# Side-chain swaps in an antibody Fv against a DEK-C domain-containing protein

Target, a DEK-C domain-containing protein from Agaricomycetidae: MPMPVGGGGFDVGGGGPSDAELEGAVQDVLRNADLNTVTKREVRRTLEERFGMDLMSRKATINAVIDMVLLSQ

Starting Fv, numbered sequentially along each chain: VH: EVKLEESGGGLVQPGGSMKLSCAASGFTLSKYRMNWVRQSPEKGLEWVAEITIPSLNNAIYYAESVKERFTILRDDSKSSVYLQMNSLRAEDTGIYYCSRGPRGLSGKTPPPFGVWGAGTTVTVSS VL: DIQMTQSPTSLSASVGETVTITCRTSENIDNSLTWYQQKQGKSPQVLVYNANNLADGVPSRFSGSGSGTQYSLKINSLQPEDFGTYYCQHDDQYPTTFGGGTKLEIK

Computed backbone of the complex, before any changes:
Amino acid sequence: MPMPVGGGGFDVGGGGPSDAELEGAVQDVLRNADLNTVTKREVRRTLEERFGMDLMSRKATINAVIDMVLLSQ
Amino acid sequence: EVKLEESGGGLVQPGGSMKLSCAASGFTLSKYRMNWVRQSPEKGLEWVAEITIPSLNNAIYYAESVKERFTILRDDSKSSVYLQMNSLRAEDTGIYYCSRGPRGLSGKTPPPFGVWGAGTTVTVSS
Amino acid sequence: DIQMTQSPTSLSASVGETVTITCRTSENIDNSLTWYQQKQGKSPQVLVYNANNLADGVPSRFSGSGSGTQYSLKINSLQPEDFGTYYCQHDDQYPTTFGGGTKLEIK
Repeated sequence: MPMPVGGGGFDVGGGGPSDAELEGAVQDVLRNADLNTVTKREVRRTLEERFGMDLMSRKATINAVIDMVLLSQ
Repeated sequence: EVKLEESGGGLVQPGGSMKLSCAASGFTLSKYRMNWVRQSPEKGLEWVAEITIPSLNNAIYYAESVKERFTILRDDSKSSVYLQMNSLRAEDTGIYYCSRGPRGLSGKTPPPFGVWGAGTTVTVSS
Repeated sequence: DIQMTQSPTSLSASVGETVTITCRTSENIDNSLTWYQQKQGKSPQVLVYNANNLADGVPSRFSGSGSGTQYSLKINSLQPEDFGTYYCQHDDQYPTTFGGGTKLEIK
């Protein structure tokens, strides 16, 4: 069971994170990342560690959120 | 000039061990993921392993076919990457290339797998 | 693992013709596709990356297109030096995988 970031928490045991939870997590990861060195697959791995579960079924959603965050920059 | 040069290949018996080296020049190795890719007539091009960069805690990934038998290593102070291969099998025979892996999300990144060495041949045969 | 299916497996064409090689993937790879040319006895060389970006020094007769699960490499006005084998590769997830190759022979 991964620990929540910053002392916050959420239950990932029964379902996966919502689209909104994924979006917030992607924003947090990208805010703190070196965009010259991190890849999409590494962002997805960081999210899997954060939520304590395999997120491959959500790859398309996560990639789309990454793209949206990068475009808003 | 950006260049990669593999060495250390040769003939080895099944069950044997071999260590490949990849010498890098013309770029700062510590900024790049580094990969081993092999090629054989039967399987074509097959990714073998990747070692990431110090800022990503040098995370390592292996193809399932080599997991627990091969170890990828980097030594940025010597501008080198290594592949330790143990418990070699006939199906490990091929040309082994090192290649400079992908970089990040910024539009300033060079092409993924854009630099390859000339390769070193590994033959696993009785 | 993402399967990469190239077609055709081999192809013969005359100088001056236009050829298209396709790469179909078992999952969406988000345009994380690279095309390589490999000449006999040499290592692969990047032609196109991120599906449609021409690598530096590659002639403009090469172009890439596609998205999702289907991608193509087009070679206009084929030249004798284009003989060789062509590969696609995705790097969208681990393991990164390659297509089986397309051998291009010039008539």

Every structure and binding outcome here was computed, and none was measured.

## Heavy-chain contacts along target residues 35–42

Trial 1 made heavy p.Leu105Val in CDR-H3. The leucine had formed backbone hydrogen bonds with target Leu35 and Val38 and rested against Val38, Thr39, Lys40 and Leu70. The predicted verdict was an impaired binder. The variant could not be placed reliably on the target, perhaps because the shorter, β-branched valine fitted this site poorly.

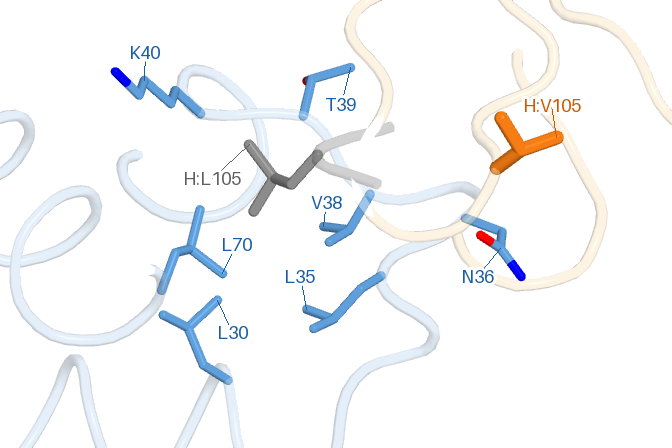
Heavy p.Leu105Val, overlaid on the earlier pose near target Leu35, Val38, Lys40 and Leu70, with the old side chain gray, the new one orange and the target blue. Each close-up shows one of several predicted models, with close polar atoms joined by dashes; a bond that most other predictions lack is treated as absent in the text.

Trial 2 made heavy p.Arg33Val/p.Thr52Arg. Arg33, in CDR-H1, had a salt bridge to target Glu42 and a hydrogen bond to the Thr37 backbone, while Thr52, in CDR-H2, only grazed Glu42. The modelled outcome was a decline in binding. Again no trustworthy pose emerged. Valine could supply neither of arginine's bonds, though either swap could have been responsible.

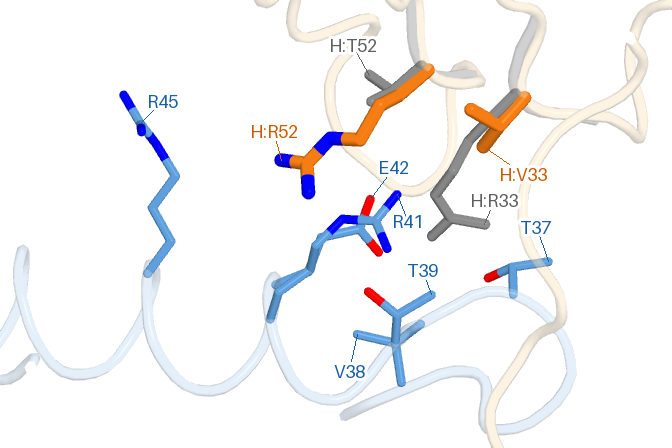
Heavy p.Arg33Val/p.Thr52Arg, overlaid on the earlier pose near target Thr37, Arg41 and Glu42.

## Light-chain loops and the target's basic residues

Trial 3 made light p.Asp30Met in CDR-L1. The aspartate had paired with target Lys40 and touched Asn63, but also lay near the like-charged Asp67. Modeling suggested that the binder roughly retained its affinity. Methionine settled against target Lys59 and Ala60, and this packing, with relief from the repulsion, may have offset the lost salt bridge. The starting design remained the current lead.

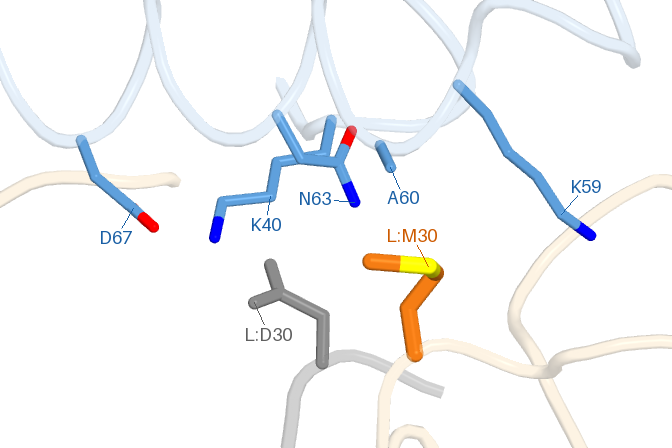
Light p.Asp30Met with target Lys40, Lys59, Ala60, Asn63 and Asp67.

Trial 4 made light p.Tyr94Leu in CDR-L3, where tyrosine had both hydrogen-bonded to and leaned on target Arg41. The swap yielded a tighter predicted binder, which became the current lead. Leucine kept only the packing. Elsewhere, heavy Leu56 met target Glu42, while light Asn28 and Asp91 lost backbone hydrogen bonds. A medium-sized nonpolar group against the arginine's stem apparently served better than the ring and its hydroxyl.

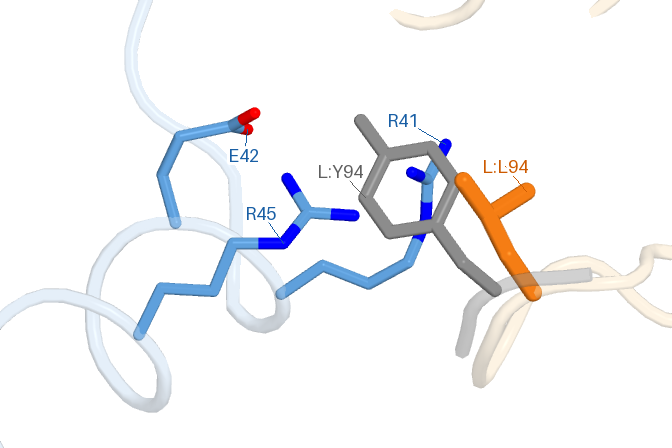
Light p.Tyr94Leu with target Arg41, Glu42 and Arg45.

## Heavy-chain loops around target Thr37 and Glu42

Trial 5 made heavy p.Arg33Lys/p.Leu56Thr. Arg33 had linked target Thr37 and Glu42, and Leu56, in CDR-H2, had lain against Glu42. Predicted affinity increased over the current lead, and both swaps were carried forward. Lysine preserved both bonds, and threonine still touched Glu42. Heavy Ser55 gained a hydrogen bond to target Thr37, while heavy Arg103 lost one to Asn36. Smaller side chains may have let the loops seat better, but neither swap was tested alone.

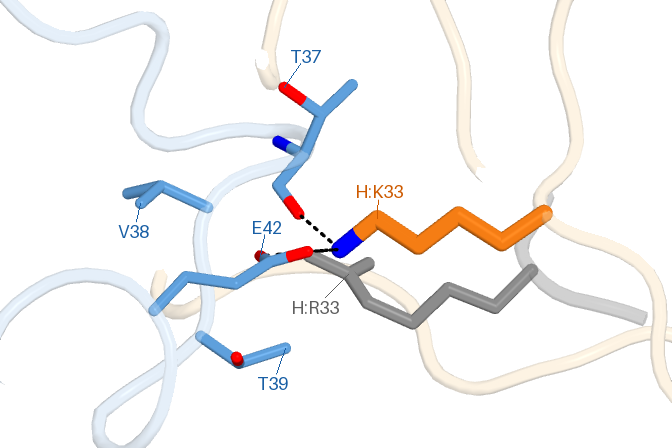
Heavy p.Arg33Lys with target Thr37, Val38, Thr39 and Glu42.

Trial 6 made heavy p.Ile53Ser/p.Leu105Met. Ile53, in CDR-H2, had covered target Thr37, and Leu105 had nestled against Val38, Thr39 and Leu70. The computed verdict was impairment. Methionine kept the backbone bonds and reached further, to target Leu30 and Val43, but serine made no lasting contact. Heavy Lys33 traded its bond to Thr37 for one to Thr39, and heavy Gly104 lost its bond to Asn36. The extra reach evidently did not make up for the pair's losses.

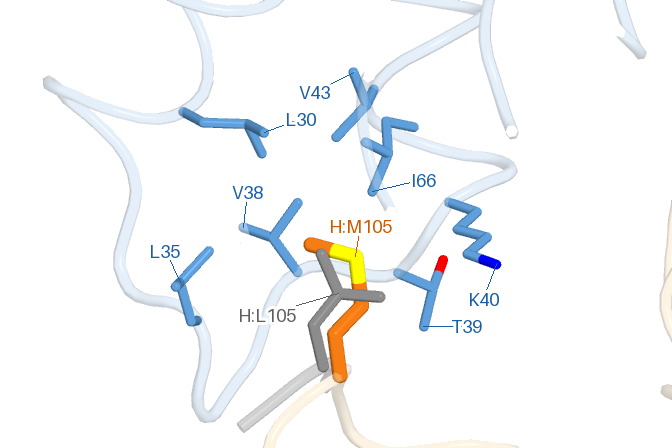
Heavy p.Leu105Met with target Leu30, Leu35, Val38, Lys40 and Val43.

Trial 7 made heavy p.Thr56Phe, replacing the threonine beside target Glu42. The variant was predicted to be severely impaired. The ring touched both Val38 and Glu42, but heavy Lys33 and Ser55 each lost their hydrogen bond to target Thr37. Its bulk probably displaced these polar neighbours.

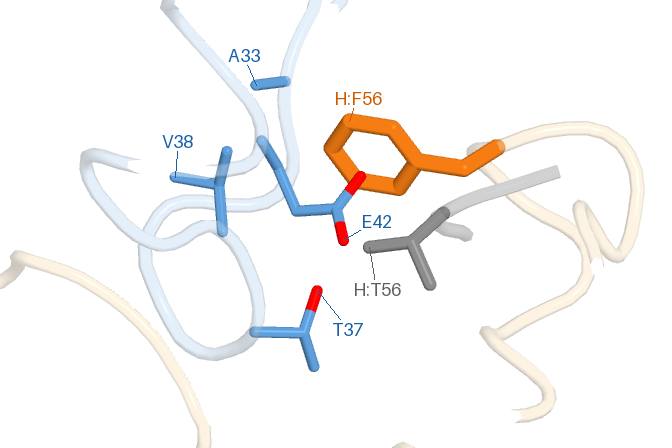
Heavy p.Thr56Phe with target Thr37, Val38 and Glu42.

## The two CDR3 loops

Trial 8 made light p.Asp91Val, at an aspartate that formed a salt bridge with target Arg41 in the current lead. The modelled outcome was a steep decline. Valine found no stable partner, and light Asp92 and Gln93 lost contacts with target Asn63 and Met56. Removing a countercharge for Arg41 was the likely cost.

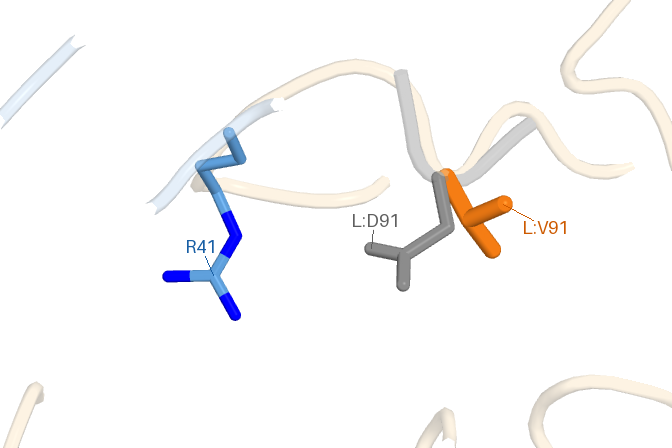
Light p.Asp91Val with target Arg41.

Trial 9 made heavy p.Arg103Phe/p.Ser106Leu. Arg103 had only skimmed target Asn36, Thr37 and Thr39, whereas Ser106 had hydrogen-bonded to Leu35 and Asn36. Modeling suggested that the binder gained affinity, and it became the current lead. Phe103 stayed peripheral. Leu106 gave up the serine's side-chain bonds, kept the backbone bond to Leu35, and packed against both Leu35 and Leu70. Covering these two target leucines plausibly helped, although the swaps were not separated.

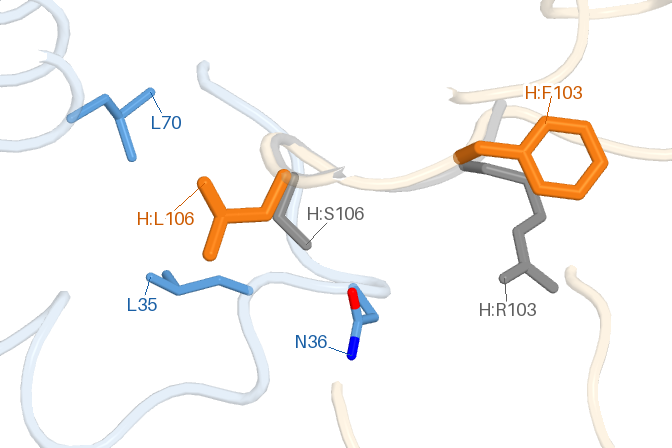
Heavy p.Arg103Phe/p.Ser106Leu with target Leu35, Asn36 and Leu70.

Trial 10 made heavy p.Phe103Arg/p.Leu105Phe. Phe103 had brushed target residues 37–39, and Leu105 had held its two backbone bonds while reaching Leu70. The pair yielded a much looser predicted binder. The restored arginine made little contact. Phe105 lost both Leu70 and the bond to Leu35, and heavy Pro102 left target Thr39. The ring may have been too wide for the site, though the reversion could also have contributed.

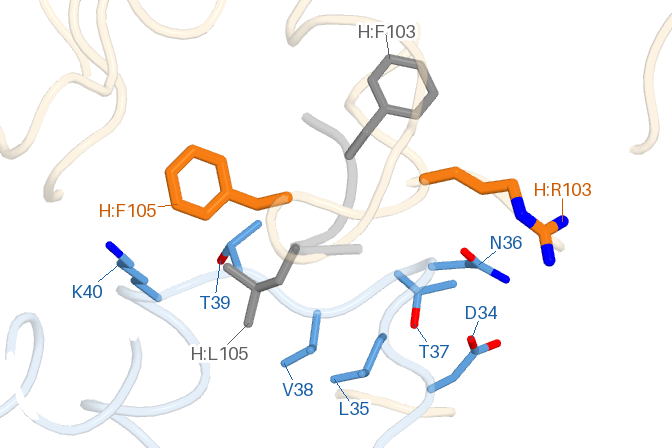
Heavy p.Phe103Arg/p.Leu105Phe with target Leu35, Asn36, Thr37, Val38, Thr39 and Lys40.

## The light chain at target Lys59 and Arg41

Trial 11 made light p.Asn28Lys/p.Gln93Thr. Asn28, in CDR-L1, had hardly met target Lys59, while Gln93, in CDR-L3, had hydrogen-bonded to it and rested on Met56. Predicted affinity fell sharply relative to the current lead. Both new residues made only glancing contact. Threonine seemed too short to replace glutamine, and lysine added positive charge near Lys59, so either could have hurt.

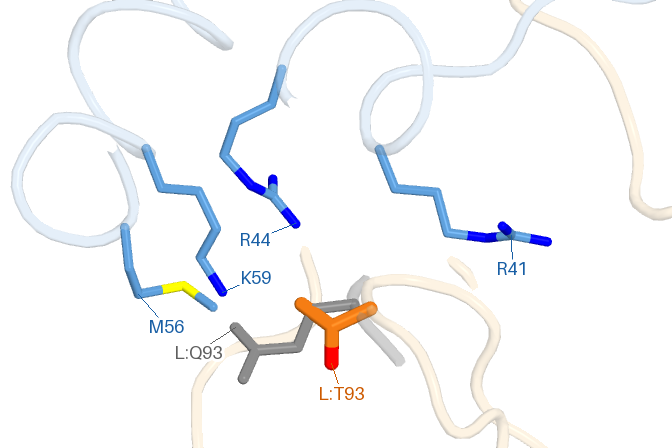
Light p.Gln93Thr with target Arg41, Arg44, Met56 and Lys59.

Trial 12 made light p.Leu94Ala, trimming the side chain that lay against target Arg41. The computed verdict was strong impairment. Alanine scarcely reached the arginine. With the tyrosine result, this suggested that the position needed substantial packing, best supplied by leucine among the three.

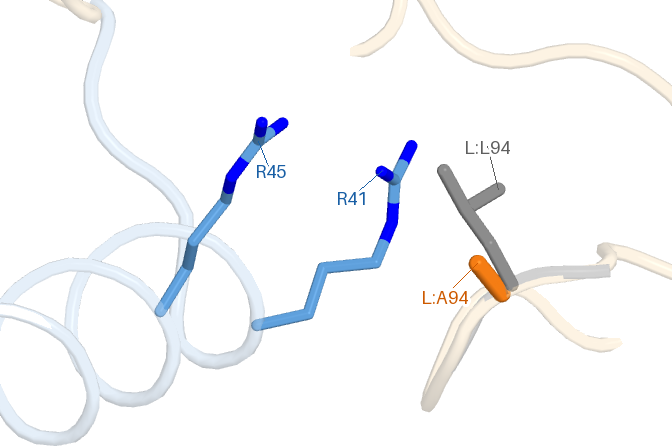
Light p.Leu94Ala with target Arg41 and Arg45.

## CDR-H3 and the surrounding loops

Trial 13 made heavy p.Pro102Asp, at a proline that had pressed against target Thr39. The predicted verdict was a greatly weakened binder. Aspartate held no consistent contact, heavy Gly104 lost its backbone bond to target Asn36, and light Asp30 left Asn63. Proline's rigidity had probably helped shape CDR-H3.

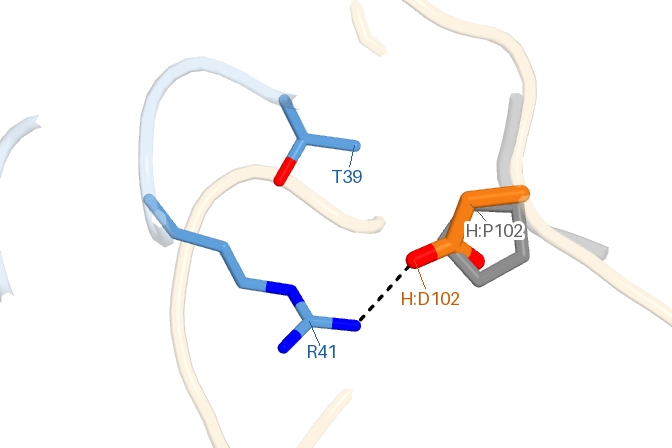
Heavy p.Pro102Asp with target Thr39 and Arg41.

Trial 14 made heavy p.Leu105Tyr/light p.Asn28Phe. Leu105 had sat among target Val38, Thr39, Lys40 and Leu70, and Asn28 at the fringe of Lys59. The modelled outcome was a large decline. The pose shifted, leaving Tyr105 against target Asn36 and moving heavy Leu106 onto residues 38–40. Heavy positions 104–106 lost their backbone bonds to the target, while Phe28 remained marginal. A poor fit for rings at 105 seemed likely, although neither aromatic was tried alone.

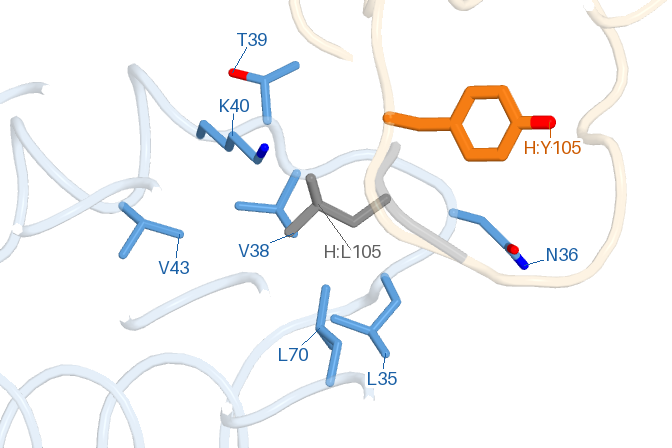
Heavy p.Leu105Tyr with target Leu35, Asn36, Val38, Lys40 and Leu70.

Trial 15 made heavy p.Ile53Asp/light p.Glu27Gln. Ile53 had lain over target Thr37, and Glu27, in CDR-L1, had formed a salt bridge with Lys59. Modeling suggested that the binder lost affinity. Asp53 still touched Thr37 but brought negative charge near target Glu42, and Gln27 offered Lys59 only a hydrogen bond. Both electrostatic changes looked unfavorable, despite a new hydrogen bond from heavy Thr56 to Glu42.

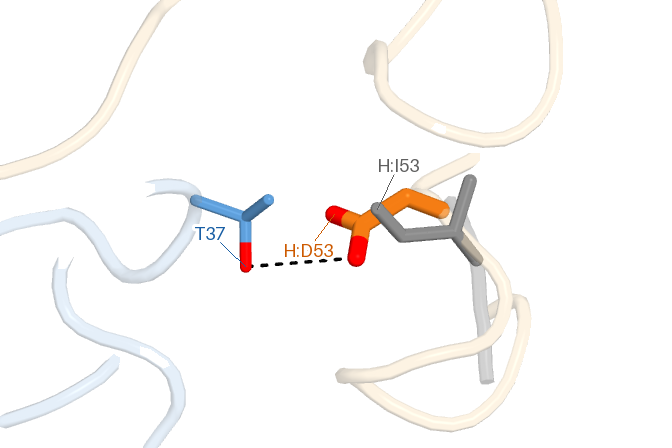
Heavy p.Ile53Asp with target Thr37.

Trial 16 made heavy p.Thr56Ile/p.Leu106Met. Thr56 had touched target Glu42, and Leu106 had spanned Leu35 and Leu70. The pair yielded a looser predicted binder. Both new residues kept those contacts, Met106 added target Gln73, and heavy Leu105 reached Ile66. The contacts did not explain the decline.

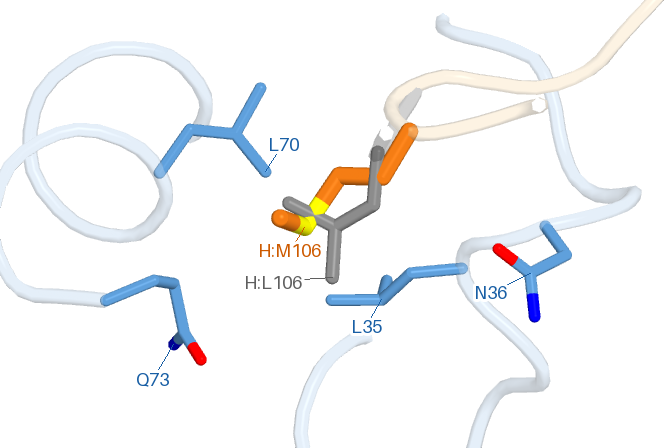
Heavy p.Thr56Ile's companion swap, heavy p.Leu106Met, with target Leu35, Asn36, Leu70 and Gln73.

## The whole interface

The best design came from trial 9 and carried heavy p.Arg33Lys/p.Leu56Thr/p.Arg103Phe/p.Ser106Leu and light p.Tyr94Leu. It was predicted to bind far better than the starting design, with a confidently modelled interface.

Final Fv: VH: EVKLEESGGGLVQPGGSMKLSCAASGFTLSKYKMNWVRQSPEKGLEWVAEITIPSTNNAIYYAESVKERFTILRDDSKSSVYLQMNSLRAEDTGIYYCSRGPFGLLGKTPPPFGVWGAGTTVTVSS VL: DIQMTQSPTSLSASVGETVTITCRTSENIDNSLTWYQQKQGKSPQVLVYNANNLADGVPSRFSGSGSGTQYSLKINSLQPEDFGTYYCQHDDQLPTTFGGGTKLEIK

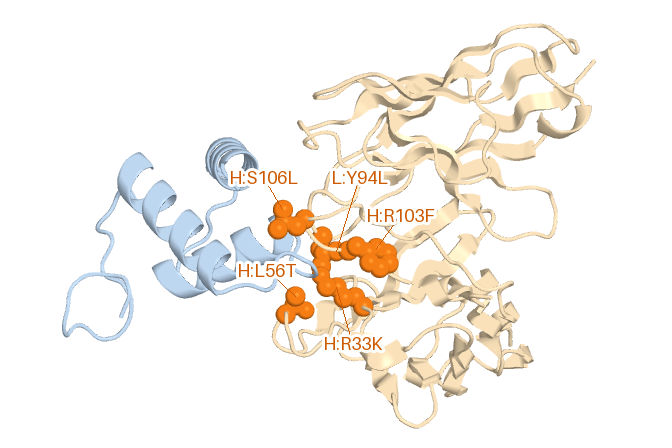
The final complex, with the target pale blue, the binder pale orange and the side chains changed from the start as orange spheres.

The predictions favored a CDR-H3 whose backbone paired with target Leu35, Asn36 and Val38, supported by heavy Pro102. Leucines at heavy 105 and 106 covered the nonpolar surface of target Leu35, Val38 and Leu70. Around target Thr37 and Glu42, the favored combination was lysine at heavy 33, isoleucine at 53, and the small, polar Ser55 and Thr56.

On the target's basic face, they favored acids alongside packing. Light Asp91 and heavy Glu50 paired with Arg41, with light Leu94 against it. Light Asp92 engaged Arg44 and Lys59, and light Glu27 and Gln93 also held Lys59. Light position 30 tolerated methionine in place of its acid.

The predictions disfavored valine at heavy 105, a ring at heavy 56, and the loss of heavy Pro102, light Asp91 or the bulk of light Leu94. On the weaker evidence of paired swaps, they also argued against methionine or rings at heavy 105, serine or aspartate at heavy 53, and a shorter side chain at light 93. Extra contacts did not ensure better predicted binding, particularly when existing hydrogen bonds to the target's 35–38 loop were lost.